Researcher: The target is a WXG100 family type VII secretion target from Streptosporangiaceae: MTREQVEQALRRAERLADQARTSLDRAVALMSQNVWTGPAAQRFGHELTGQRQVLLTACTEAVDELRALLARTPMDNPG

The starting nanobody, numbered sequentially, is: QVQLVESGGGLVQAGGSLRLSCTASGRTFNLFLWAWFRQAPGKEREFLATVLPILNLTYYMDSVKGRFTISRDKGKNTVYLQMDSLKPEDTAVYYCTAVDDTPSVAAYWGQGTQVTVSS

In silico complex, binder last:
């Protein structure tokens, strides 16, 4: 990959990670307010809370890997 | 004001398939969580499946996992429930619901569509 391709991949990954964080925070907050009732809905709320942390950790790791790749990718010829 | 309308219910033989649709109209910009519920005769309404729009993250109750698939068409404000390998126990009124939190938290419900599975 070129340096520019790595930079674009990193920006895309950062945007996706931010969108995922915002969406998961909003969903967890809504489920905590009992918008849907019943035992299956409560199980969804509990599992969503656990899945949020797993997903955000995965996003952080992916972004960190792209930052490391960028750091070792040579600059393109300025021509 | 948000209005949800379900369609696609009907009579089907056991082992068959149906696809339900739920379309939102009105102030739909901030609809976020979408789900299907069902209510069989003499039973309480029960959660079936949900989808998170941005992540396409889905969750299903155990009895329908692997047979039902929830999906969303963002461009049409529509959510679907594909129901395969239908059983007589799936006979119920199926309800669509969606949640908005702007300016305040509100859950909206459709009027329901009947699904009848014969043996």

Modeller: All structures and outcomes here are computed, with no experimental confirmation.

Researcher: The first trial is F32W + D101R. Binder F32, in CDR1, lies against target S23, R26, A27 and L30. D101, in CDR3, touches L30 and forms a salt bridge with R26. Is predicted affinity enhanced?

Modeller: No, greatly diminished, with no reliable pose. Arginine may repel target R26, and tryptophan may crowd the helix.

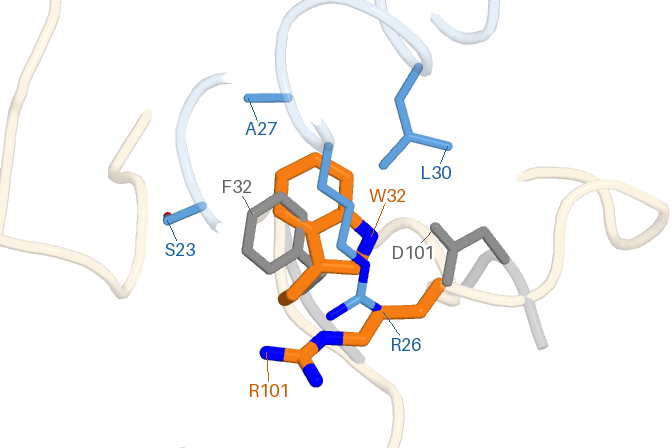
F32W + D101R overlaid on the earlier pose near target S23, R26, A27 and L30, with old side chains gray, new ones orange and target residues blue. In every panel, a dashed line is a polar contact in that particular model; the text counts only contacts that most of the models share.

Researcher: The starting design remains the incumbent. What is the expected effect of N30D + V105G? N30 makes a backbone hydrogen bond to target R26, and V105 rests on target L30.

Modeller: It is expected to diminish binding. D30 finds no stable partner and G105 only grazes the target. Binder L33 and D101 also leave target L30, so poorer coverage of that leucine may contribute.

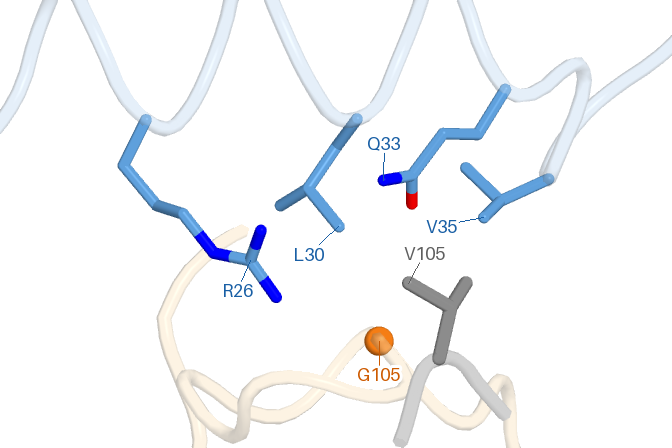
V105G beside target R26, L30, Q33 and V35.

Researcher: In CDR2, L52 brushes target L24, A27 and L48, while binder L55 sits on target A20. Where does L52K + L55F land relative to the incumbent?

Modeller: Far below it in the predictions, without a dependable pose. Lysine may put a charge in nonpolar surroundings, or phenylalanine may be too bulky.

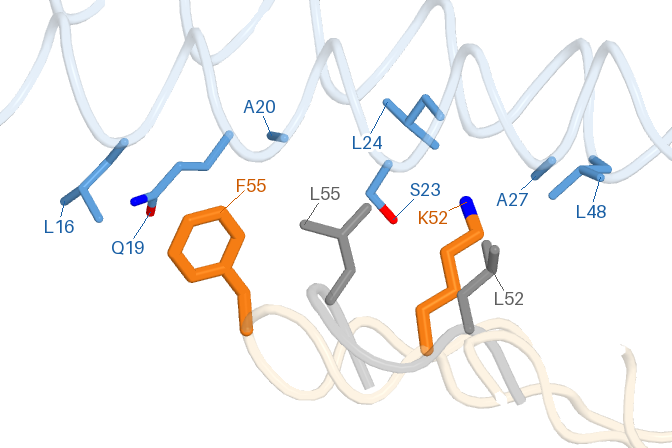
L52K + L55F near target A20, L24, A27 and L48.

Researcher: L33 contacts target A27, L30 and W36, and L57 skims the target's L55. Does L33I + L57A enhance predicted affinity?

Modeller: No, it diminishes it. I33 keeps the same partners, but A57 loses contact and binder F32 comes away from target S23, R26 and A27. New hydrogen bonds and a salt bridge elsewhere apparently fail to repay the lost packing.

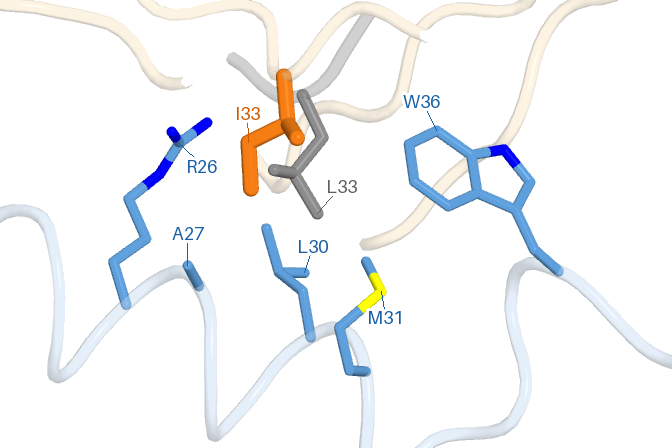
L33I beside target A27, L30 and W36.

Researcher: What should F32I + T102G do? F32 covers the target helix from S23 to L30, while T102 has no lasting contact.

Modeller: It is expected to diminish binding sharply, and no credible pose emerges. Branched isoleucine may fit the helix poorly, or glycine may loosen CDR3.

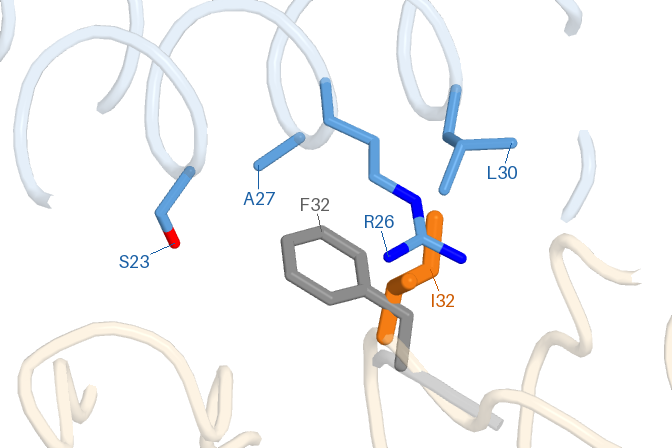
F32I overlaid on the earlier pose near target S23, R26, A27 and L30.

Researcher: In CDR2, T50 meets target W36 and F44, and Y59 meets F44 and E47. Where does T50Q + Y59R land?

Modeller: Far below the incumbent, with no trustworthy predicted pose. Arginine could pair with target E47, but both new side chains are flexible and polar, probably a poor match for this aromatic patch.

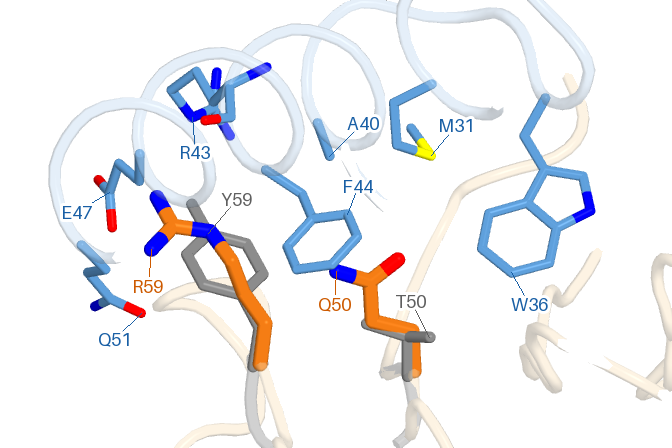
T50Q + Y59R overlaid on the earlier pose near target W36, F44 and E47.

Researcher: A35 sits against target W36, and V99 against L30, V35 and W36. Is predicted affinity enhanced with A35S + V99L?

Modeller: No, greatly diminished, and the pose is unresolved. The space around target W36 may accept neither an added hydroxyl at 35 nor a longer chain at 99, though the pair cannot be separated.

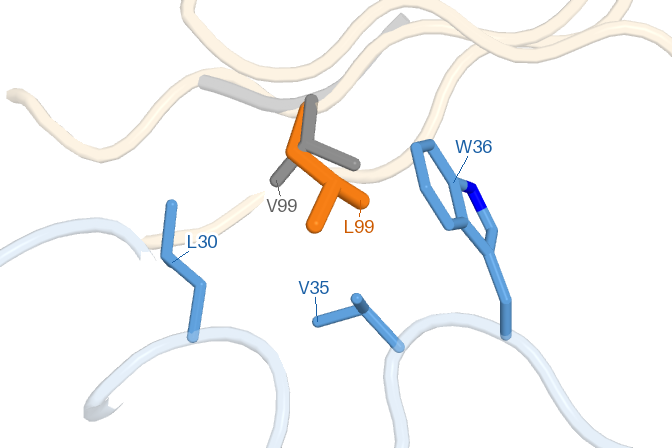
V99L overlaid on the earlier pose near target L30, V35 and W36.

Researcher: What is expected of Y59W + V99T? Y59 lies on target F44 and E47, and V99 on L30, V35 and W36.

Modeller: It is expected to enhance binding, and becomes the incumbent. W59 spans target A40, R43, F44 and E47, hydrogen bonding to E47. T99, shaped much like valine, keeps its partners. Binder T102 gains a backbone hydrogen bond to target R26, although some packing on L30 and S23 goes. The broader ring plausibly helps, but neither substitution is tested alone.

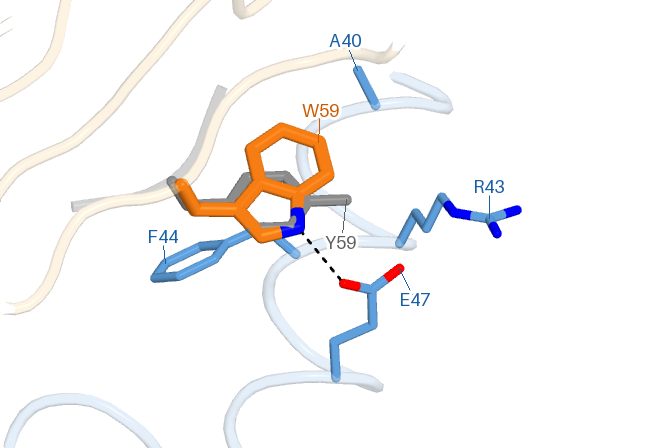
Y59W beside target A40, R43, F44 and E47.

Researcher: In this new incumbent, L57 rests on target L48, and D100 grazes R26. Where does L57N + D100L land?

Modeller: Below it, by prediction. N57 loses contact, L100 only brushes target L30, and binder T102 loses its hydrogen bond. Polar asparagine probably cannot replace the leucine-to-leucine packing.

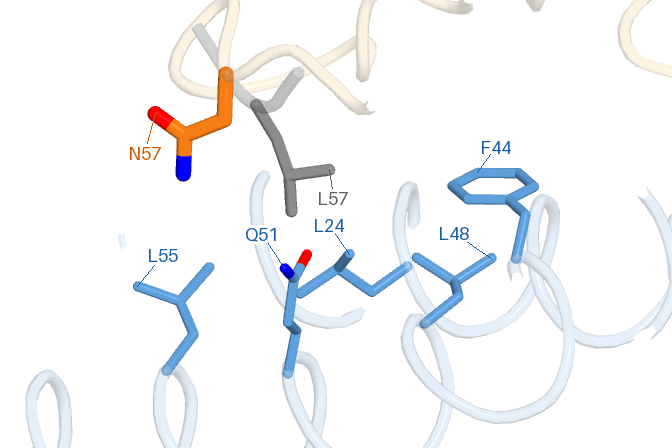
L57N near target L24, F44, L48 and L55.

Researcher: F32 still covers target S23, R26, A27 and L30, and I54 touches Q19. Does F32Q + I54S enhance predicted affinity?

Modeller: No, it is comparable, and the incumbent stays. Q32 retains only target L30, but S54 hydrogen bonds to S23, and binder L33 and L52 gain packing on A27. These gains may offset the missing ring, which appears dispensable in this combination.

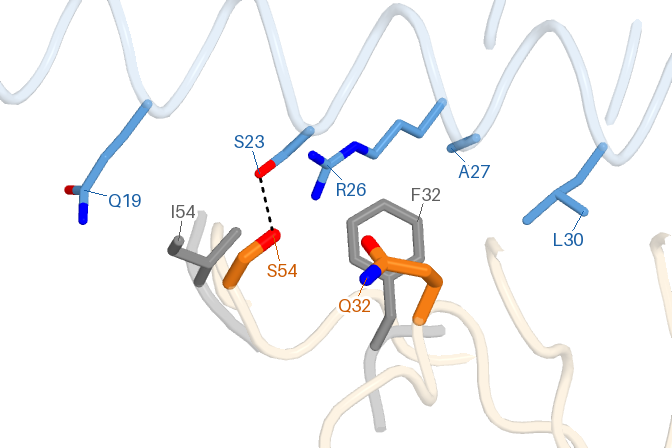
F32Q + I54S beside target Q19, S23, R26, A27 and L30.

Researcher: What is the expected effect of T102S + A107Q? T102 has its backbone bond to target R26, and A107 lightly touches V35 and W36.

Modeller: Binding is expected to fall steeply, with no reliable pose. Serine can make the same backbone bond, so the contacts offer little explanation. A change in CDR3 shape is possible.

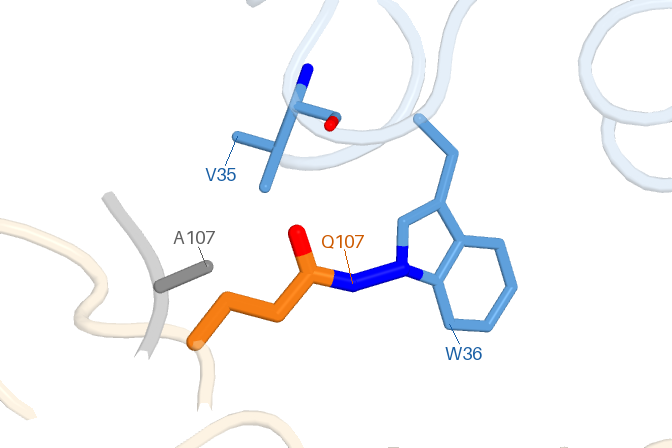
A107Q near target V35 and W36.

Researcher: Where does I54L + L57P land, given that I54 touches target Q19 and L57 touches L48?

Modeller: Far below the incumbent in the predictions. L54 adds target A20, but P57 loses contact, binder L55 leaves target L24, and W59 leaves R43. Proline may distort CDR2. Every replacement of L57 so far loses its contact and accompanies a decline.

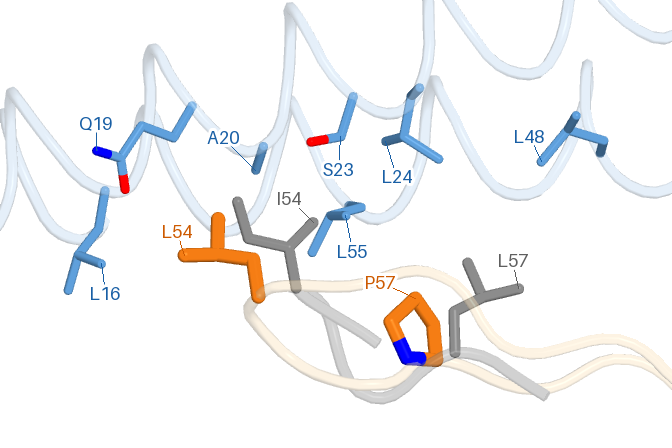
I54L + L57P near target Q19, A20, L24 and L48.

Researcher: W59 spans target A40, R43, F44 and E47, while V105 currently has no stable partner. Is predicted affinity enhanced with W59Y + V105L?

Modeller: No, greatly diminished, without a credible pose. Giving up the broader ring may cost packing, but tyrosine supported a pose in the starting design, so the combination probably matters.

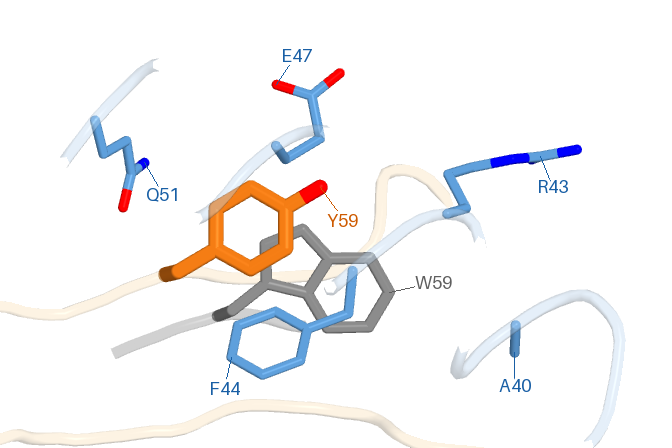
W59Y near target A40, R43, F44 and E47.

Researcher: What should L52V + T102S do? L52 now grazes target S23, and T102 bonds to R26 through the backbone.

Modeller: It is expected to diminish binding sharply. S102 keeps that bond and V52 brushes target F44. However, binder F32 leaves target L30, I54 leaves Q19, and T97 loses its hydrogen bond to W36. Both trials containing T102S fare badly, hinting that threonine's methyl group supports the loop.

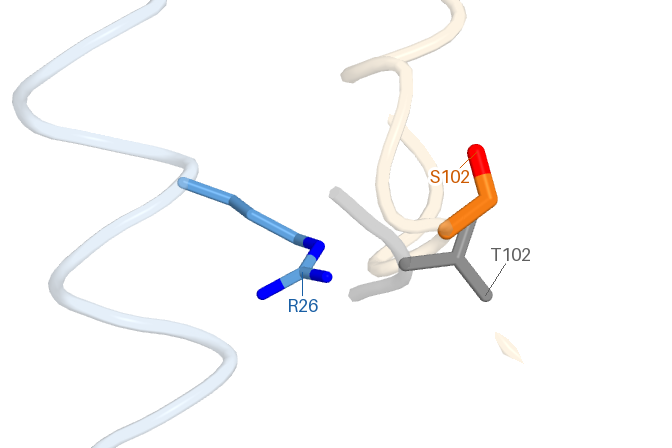
T102S beside target R26, with the old binder overlaid on the new pose.

Researcher: I54 lies on target Q19, and D101 now only skims R26. Where does I54V + D101N land?

Modeller: Above the incumbent by prediction, and it takes over. V54 still meets target Q19 and N101 still skims R26, so the contacts do not explain the gain. The starting salt bridge had already gone, which may make the charge at 101 expendable.

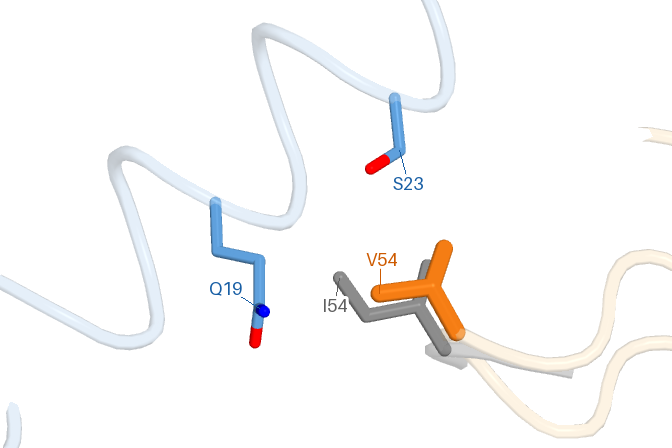
I54V beside target Q19 and S23.

Researcher: S104 brushes target R26, and A107 brushes V35 and W36. Does S104D + A107Q enhance predicted affinity over this incumbent?

Modeller: No, it greatly diminishes it. D104 forms no salt bridge with target R26, and Q107 stays peripheral. Binder T97 loses its bond to target W36, T99 leaves V35, and binder L55 leaves S23. CDR3 may sit less well against the target loop.

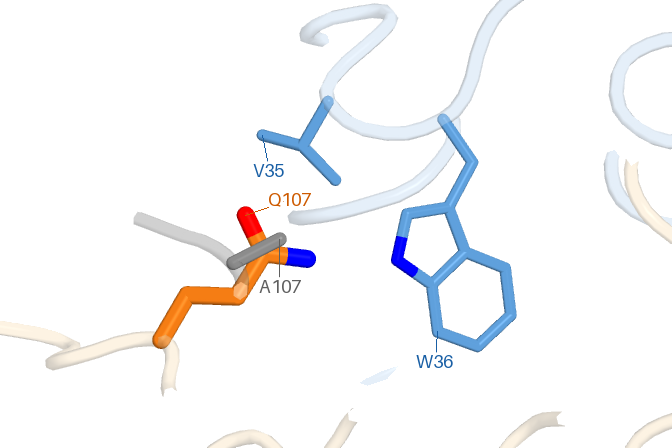
A107Q beside target V35 and W36.

Researcher: What is expected of V105L + A107Q? V105 now rests on target Q33 and V35, with A107 at the edge of V35 and W36.

Modeller: Essentially no effect on binding is expected, so the incumbent stays. L105 shifts onto target R26, A29 and L30, while Q107 remains marginal. Binder T97 again loses its hydrogen bond and F32 leaves target L30, but T50 gains W36. Leucine's packing may compensate, and A107Q is evidently tolerable in this pairing.

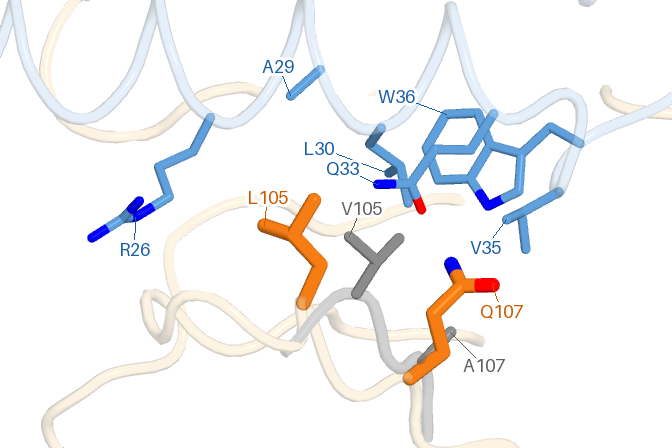
V105L + A107Q near target R26, A29, L30, V35 and W36, with the old binder overlaid on the new pose.

Researcher: Where does S104D + V105L land, starting from S104 grazing target R26 and V105 on Q33 and V35?

Modeller: On par in the predictions. D104 has no stable partner, and L105 again covers target R26, A29 and L30, with the same shifts elsewhere. S104D and A107Q fare badly together, yet each is tolerated beside L105, suggesting that leucine offers an alternative fit.

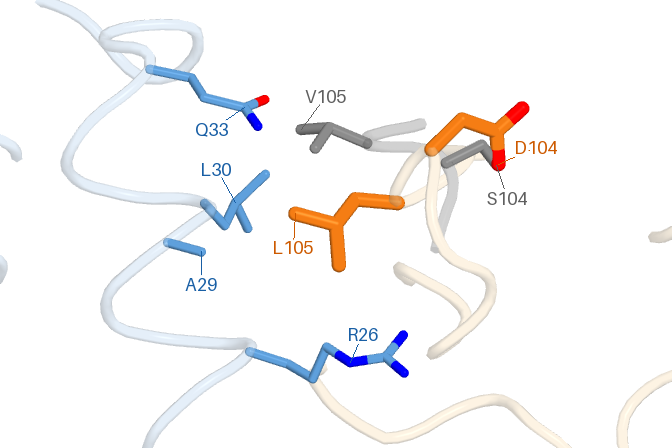
S104D + V105L near target R26, A29, L30 and Q33, with the old binder overlaid on the new pose.

Researcher: Which design is best overall?

Modeller: The one carrying I54V + Y59W + V99T + D101N. It is predicted to bind far better than the start, with moderate confidence in its interface.

Its sequence is: QVQLVESGGGLVQAGGSLRLSCTASGRTFNLFLWAWFRQAPGKEREFLATVLPVLNLTWYMDSVKGRFTISRDKGKNTVYLQMDSLKPEDTAVYYCTATDNTPSVAAYWGQGTQVTVSS

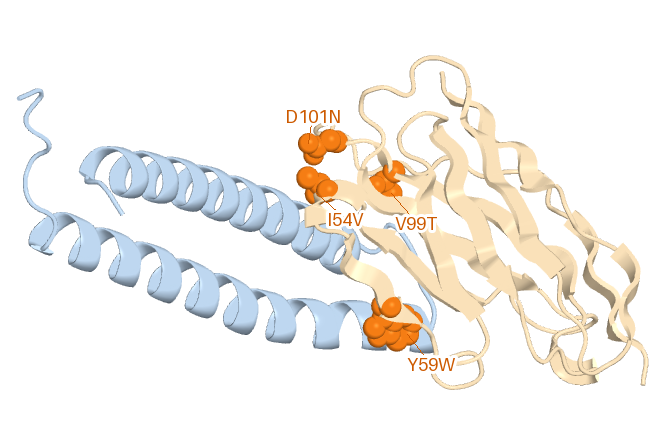
The final complex, with the target pale blue, the binder pale orange and side chains differing from the start as orange spheres.

Researcher: What does this target want from a binder?

Modeller: The predictions favor enclosing the target's loop residue W36 with aromatic framework residues F37, F47 and W109, nonpolar L33, and compact A35, T97 and T99, with T97 supplying a hydrogen bond. On the target helix bearing A40, R43, F44 and E47, they favor broad rings at binder 47 and 59, with T50 against F44 and D62 pairing with R43.

Along the other helix, binder V54 meets target Q19, binder L55 covers A20, S23 and L24, and F32 reaches from S23 to L30, although glutamine there is tolerated alongside S54. The predictions also favor leucine at binder 57 against target L48, threonine at 102, and valine or leucine at 105.

They disfavor longer side chains at binder 50 and 99, positive charge at 52, 59 or 101, and replacing L57 or T102. Because every trial pairs two substitutions, these preferences for individual positions remain inferences.